Biochemist: A cysteine lies in the strands of this site, with a second close by. The target is an alpha-galactosidase NEW3 domain-containing protein from a candidate division WOR-3 bacterium, and the binder is a helical miniprotein of 78 residues.

Target: MKKFLLFLPIFLFAQLEFYPLSDTIGNIPVDSFVLFKFYLRNTSPINQVYEIKALPYSAPNNWSGILCVKNRCVEIPVPLYDTLRANEFDTTIHLTIYPNNQSGEGIYCLKVKSLNDTTIRDSQFVYIFTTGIKEDNSLVIKKAQKEKRFISIIGSFIFLPKRKGVYFQKGKIVLYY

Starting binder: GFEALKRMGVDIFQRALAELEREHREAKDADPEIRQERQAALVYLRAQLRKMKRAETEEEIYDLGYNMRIIVLHILSQ

Backbone model:
Amino acid sequence: MKKFLLFLPIFLFAQLEFYPLSDTIGNIPVDSFVLFKFYLRNTSPINQVYEIKALPYSAPNNWSGILCVKNRCVEIPVPLYDTLRANEFDTTIHLTIYPNNQSGEGIYCLKVKSLNDTTIRDSQFVYIFTTGIKEDNSLVIKKAQKEKRFISIIGSFIFLPKRKGVYFQKGKIVLYY
Amino acid sequence: GFEALKRMGVDIFQRALAELEREHREAKDADPEIRQERQAALVYLRAQLRKMKRAETEEEIYDLGYNMRIIVLHILSQ
């Protein structure tokens, strides 16, 4: 009986739950992006402040990542902090990866660590594969920007001929198809 | 030339981003997940704009503009 009591405390040292709420594998065009969602719960009996940080484990140099927790978003690897009461959970943790039109494969590590007790930690991996040729006519957009000049931002962009691009109308961004 | 292209690109996206950020602050979204996606996209766009301000070639300006346009389209589709 006393021997089993000694083993039980070892299994009780896991004081958080951290797991994905989405697929952890993204297969996207080079000009797209993919969002990964995560669940974090403080399963300890005290309030915790968690450091949440994402890092490229292996990724093409031009790829970008944005980490969001609640209403705060940062470029990776800048950390964010999440304060959770005992048994409180957070489902707002998102990692978005942008390949920036650079083909390749990426692996990112999302790490969680308690600032109150740094032995309370976990990590998750996400995997991104890029597919296909970009659909957008980037040369066409570049030519439209060079060849089209409108003096007024208001209204005039509706009349831009034939070219896809980003324009302004009445203080708003207007897309021409 | 290059300086004119860069000035135009930076000006277009700086104005666009300012307006999108203002609309985001004023938005009363019912879906907090959509709001959070838009916030991530806006932080991404600001990061790309900083790269555009540091760009040294026309190719960099065109590539950044292409990538930013896609995300602007995504925001506007929401």

What kind of evidence do we have?

Structural biologist: The structures are computer models, and every effect on binding is predicted from them rather than measured.

Biochemist: Take the binder mutant A40I/Y44L/E58R/Y66A. In helix 2, A40 touches target I66, while Y44 lies against target S64, I66 and Y98 and hydrogen-bonds to N100. In helix 3, E58 has no regular partner and Y66 hydrogen-bonds to target D31. What happens?

Structural biologist: It comes out far behind in the prediction, with no reliable placement on the target. Added bulk at 40 or the loss of either tyrosine could be responsible.

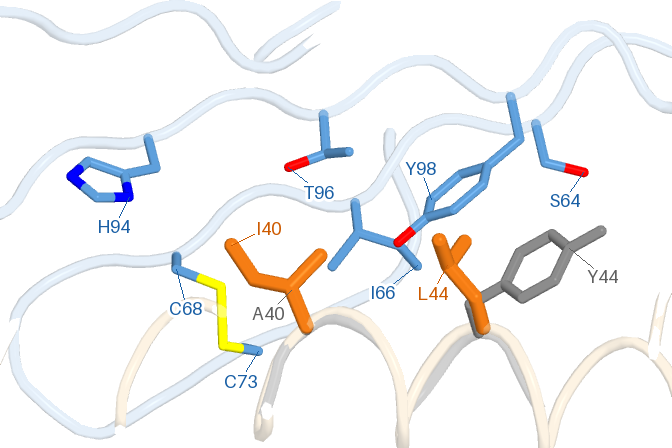
Y44L and A40I laid onto the baseline pose near target S64, I66 and Y98, with old side chains gray, new ones orange and target residues blue. Throughout, dashed lines are the polar contacts of just the one model drawn; the discussion ignores those that don't recur across predictions.

Biochemist: What about K51->R, where the helix 2 lysine only grazes target S64?

Structural biologist: That is predicted to be beneficial and becomes the baseline. The pose shifts, and R51 forms a salt bridge with target E75. Arginine's longer reach and broad charged group probably suit that carboxylate.

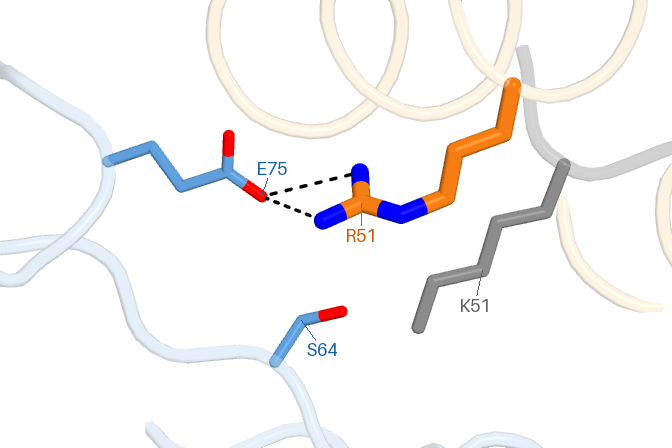
K51R with target S64 and E75.

Biochemist: And I70->L? That helix 3 isoleucine now just brushes target D31.

Structural biologist: The calculation is essentially indifferent, so I70 stays. Leucine rests more fully against D31, but a hydrocarbon presumably gains little beside an acid.

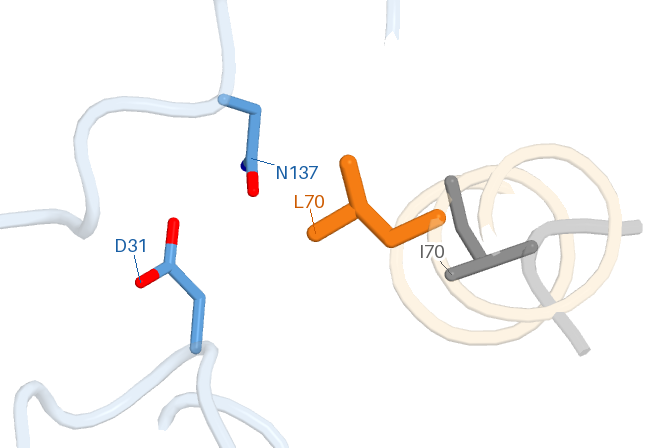
I70L with target D31 and N137.

Biochemist: How does M8I/Q39M/A40I/Y44A fare? Binder M8, in helix 1, has no consistent contact, Q39 touches target C73, and A40 and Y44 share target I66.

Structural biologist: It is strongly disfavored by the calculation, and the binder finds no dependable position. Again position 40 grows while Y44 loses its ring, though neither change can be singled out.

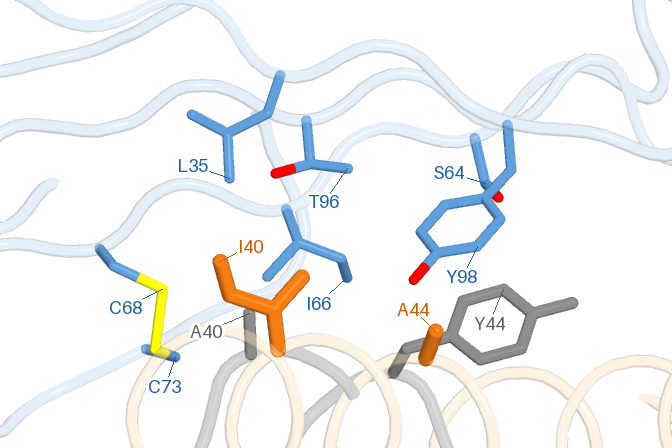
A40I and Y44A with target S64, I66, C68 and Y98.

Biochemist: Consider Q36->Y. This helix 2 glutamine sits against target C68, T92 and H94, hydrogen-bonding to H94 and the backbone of K70 and T92.

Structural biologist: By the score it is far inferior, and its docking is uncertain. A glutamine amide can donate and accept hydrogen bonds in a small space. Tyrosine is probably too large and cannot reproduce that pattern.

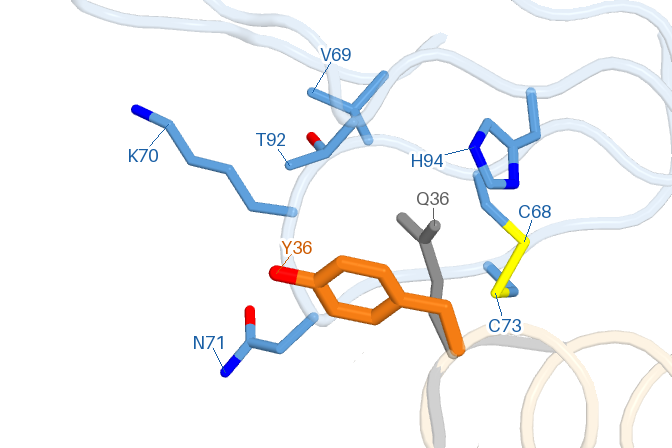
Q36Y laid onto the baseline pose near target C68, K70, T92 and H94.

Biochemist: What does Q39->P do, at the binder position touching target C73?

Structural biologist: It is expected to reduce affinity sharply, and no trustworthy complex emerges. Proline lacks the backbone NH a helix needs, so it likely distorts helix 2 where it crosses the target's strands.

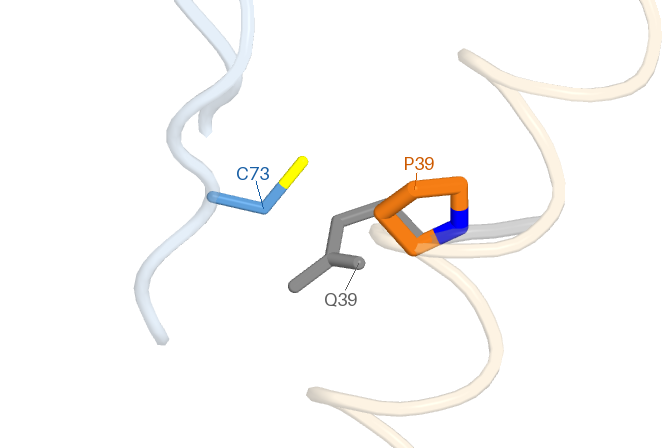
Q39P laid onto the baseline pose beside target C73.

Biochemist: And A40->M by itself, replacing the methyl group against target I66?

Structural biologist: The prediction puts it far behind, without a credible binding mode. I infer that the helix lies too close to the strands here for a large side chain. That could also account for both mutants carrying I40.

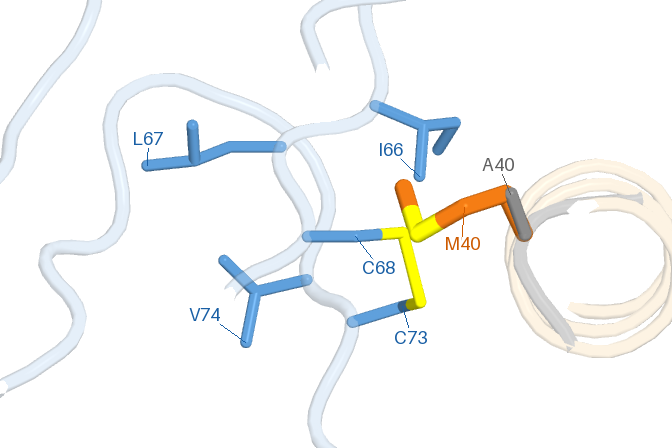
A40M laid onto the baseline pose near target I66, C68 and C73.

Biochemist: In helix 3, H74 touches target F33, and S77 skims target K143. What comes of H74R/S77A?

Structural biologist: The pair is superior by the score and is carried forward. R74 keeps F33, reaches V140, forms a salt bridge with E135 and hydrogen-bonds to N137, while A77 nestles against V140 and K143. As the pose shifts, binder E23 pairs with target R149, I70 meets target N137 and L76 meets target A144, although Q36 loses its packing against target T92. Arginine's long stem and charged tip seem suited to this mixed surface, but alanine, which favors helices, may share the credit.

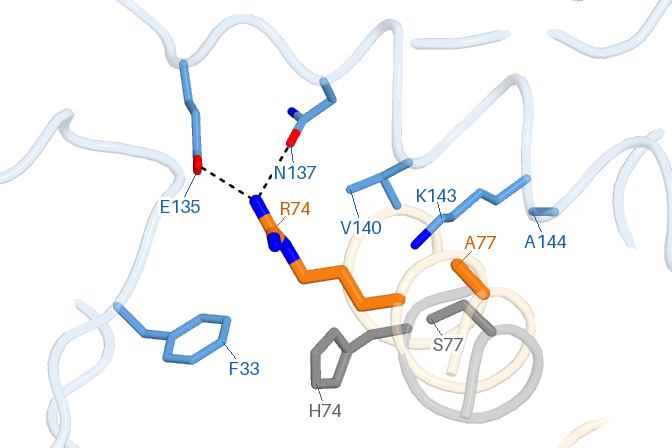
H74R and S77A with target F33, E135, N137, V140 and K143.

Biochemist: Now E33K/I70L/V72F/A77L. In helix 2, E33 forms a salt bridge with target K37. In helix 3, I70 touches target N137, V72 touches I154, and A77 touches V140 and K143.

Structural biologist: This is predicted to be severely deleterious. K33 has no lasting partner, L70 meets target D31, V140 and I141, F72 meets I153 and F168, and L77 moves to A144. Helix 1 gains hydrophobic contacts in a shifted pose, but binder E23 and R74 lose their salt bridges and Y66 its hydrogen bond. Charge reversal beside target K37 and extra bulk in helix 3 are both plausible causes.

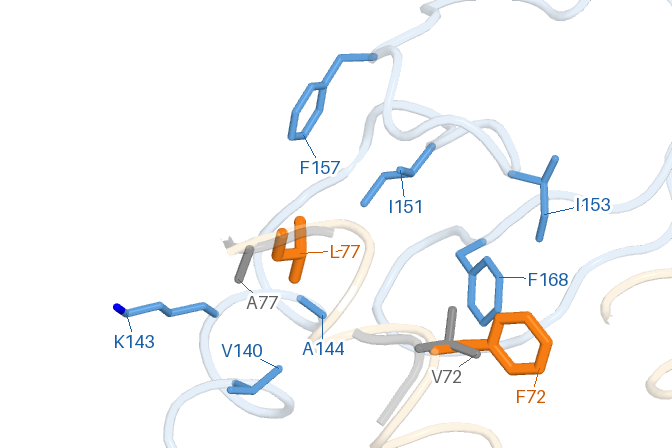
A77L and V72F with target V140, K143, A144, I153 and F168.

Biochemist: What about L76->V? The helix 3 leucine lies against target A144, E147 and F150.

Structural biologist: It is predicted to be neutral, so L76 remains. Valine keeps the same partners, though binder I70 loses target N137. Either aliphatic side chain appears adequate.

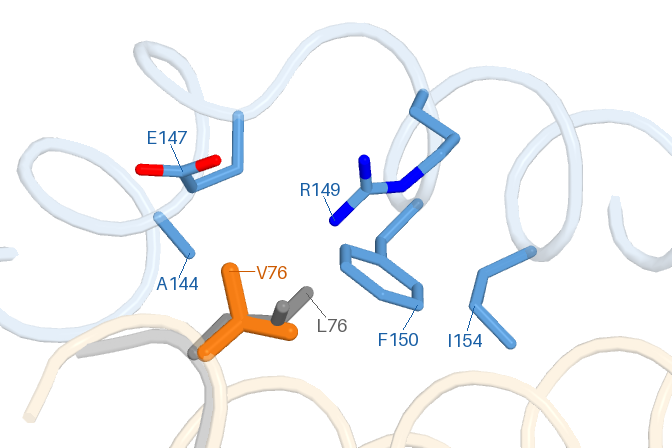
L76V with target A144, E147 and F150.

Biochemist: How does I70->L do on this baseline, where the isoleucine touches target N137?

Structural biologist: It comes out about level and is not adopted. Leucine trades N137 for target D31, apparently an even exchange between polar neighbors.

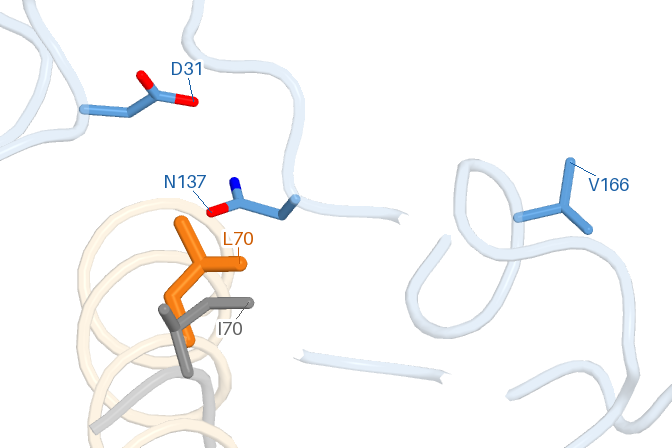
I70L with target D31, N137 and V166.

Biochemist: And Y62A/I70L, where helix 3's Y62 leans on target R163 and I70 on N137?

Structural biologist: No real difference is predicted, and the baseline stands. A62 makes no persistent contact, and L70 again meets target D31. Since I70->L alone is neutral, the ring at 62 seems to contribute little.

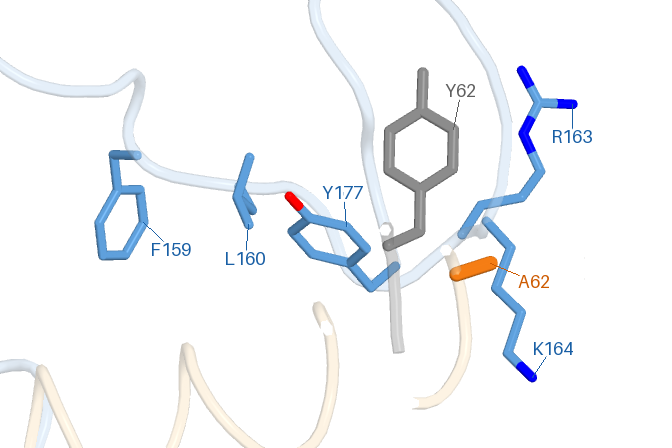
Y62A with target F159, L160 and R163.

Biochemist: Take A16V/Q36M/Q39V/Y66F. In helix 1, A16 lightly touches target F150 and I153. Q36 has its hydrogen bonds to target K70, T92 and H94, and Q39 touches C73. Y66 hydrogen-bonds to target D31 and contacts N101 and G165.

Structural biologist: The calculation disfavors it heavily. V16 grazes target I153, V39 keeps C73, M36 still touches C68 and H94, and F66 meets N101 and V166. However, the hydrogen bonds from 36 and 66 vanish, as does one from binder Q48 to target S64. Together with Q36->Y, this suggests that filling the space cannot replace the amide, though no change is isolated here.

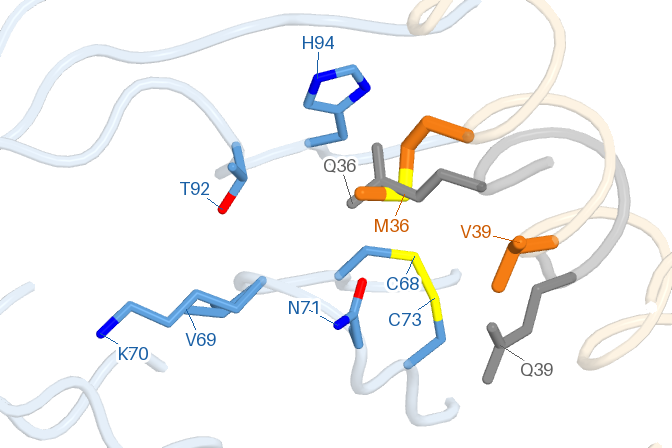
Q36M and Q39V with target C68, K70, C73, T92 and H94.

Biochemist: What of E23D/R74Q? Helix 1's E23 pairs with target R149, and R74 engages target F33, V140, E135 and N137.

Structural biologist: That is expected to reduce affinity, so it is dropped. The pose moves, D23 loses touch with the target, and Q74 retains only F33. Aspartate is probably too short, and glutamine is both shorter than arginine and uncharged. Either lost salt bridge could matter.

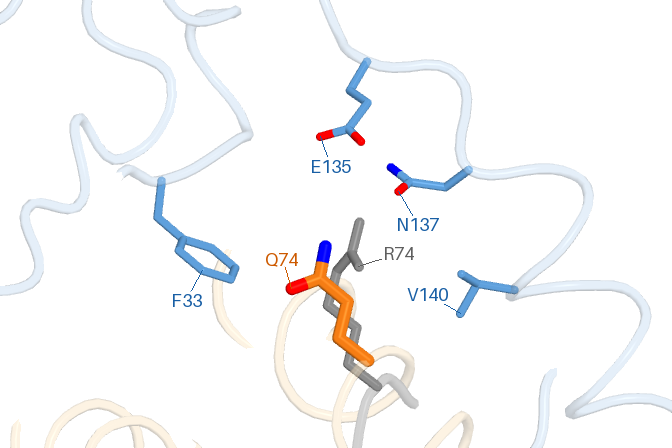
R74Q with target F33, E135, N137 and V140.

Biochemist: And L20->M, where the helix 1 leucine rests on target F150?

Structural biologist: It is inferior by the score. Methionine meets target I153 instead, and the binder shifts. R51 and R69 gain hydrogen bonds, but E23 loses its salt bridge to target R149, R74 leaves target F33 and L76 leaves target A144. Leucine's branched shape may hold this side in register better.

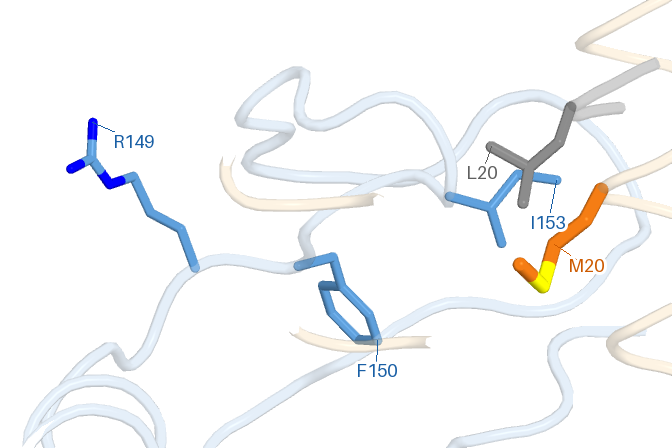
L20M with target R149, F150 and I153.

Biochemist: Consider R15A/E19L/Y62H/Y66W. In helix 1, R15 brushes target I153 and E19 touches F150. Y62 contacts target R163, while Y66 bonds to D31 and touches N101 and G165.

Structural biologist: This comes out behind in the prediction. In an altered pose, A15 has no stable contact and L19 meets target R149 and I153, while H62 and W66 only graze R163 and N101, respectively. Binder Q48 also loses target S64, and R74 loses V140. The missing bond to D31 is one candidate cause among several.

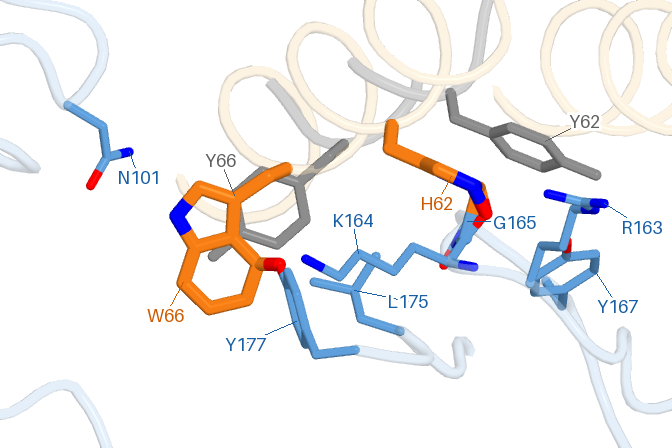
Y66W and Y62H with target N101, R163 and G165.

Biochemist: How about I12T/Q39L/D63N/I70L? Helix 1's I12 touches target S156 and F157, Q39 touches C73, and I70 touches N137. D63, in helix 3, has no regular partner.

Structural biologist: The calculation favors it, and all the changes are kept. T12 retains target F157, L39 covers R72 as well as C73, L70 meets D31, and N63 stays unengaged. Leucine at 39 favors a helix and may suit the cysteine and the arginine's stem. I70->L was neutral alone, so the gain probably involves the others, but the contacts don't settle which.

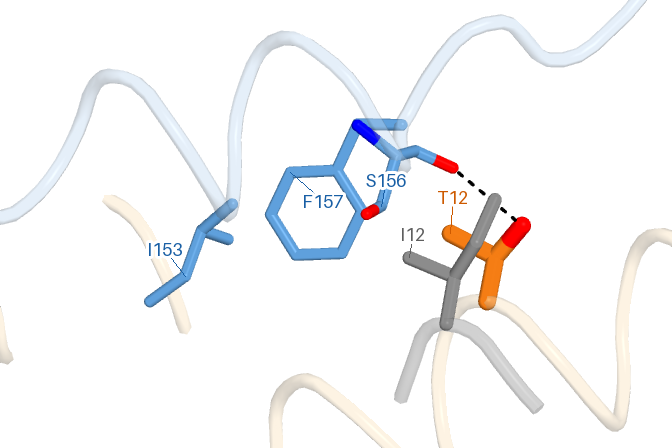
I12T with target I153, S156 and F157.

Biochemist: Which design is best overall?

Structural biologist: That one, which comes out far ahead of the start in the prediction, with a confidently modelled interface. It carries I12T/Q39L/K51R/D63N/I70L/H74R/S77A.

Final binder: GFEALKRMGVDTFQRALAELEREHREAKDADPEIRQERLAALVYLRAQLRRMKRAETEEEIYNLGYNMRLIVLRILAQ

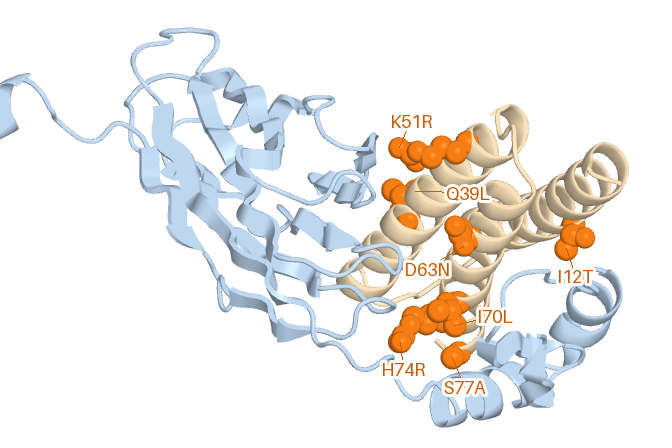
The whole final complex, with the target pale blue, the binder pale orange and side chains that differ from the start as orange spheres.

Biochemist: So what does this target want from a binder?

Structural biologist: The predictions favor helix 2 lying close against the target's strands. That means glutamine at binder position 36 for target H94 and the nearby backbone, alanine at 40, and arginine at 51 for target E75. Leucine at 39 beside target C73, tyrosine at 44 against target I66 and Y98, and glutamate at 33 for target K37 also look suitable, though their support comes from combined changes.

Across the other helices, the predictions favor leucine at 20 and, with the same caveat, glutamate at 23 for target R149, tyrosine at 66 for target D31, arginine at 74 by target F33 and N137, and alanine at 77. Position 62 tolerates alanine, while 70 and 76 accept similar aliphatic residues.

They argue against bulk at 40, proline at 39, losing the amide at 36, and shortening or reversing charged partners. New hydrophobic contacts bring no predicted net gain in the mutants that give up salt bridges or hydrogen bonds to make them.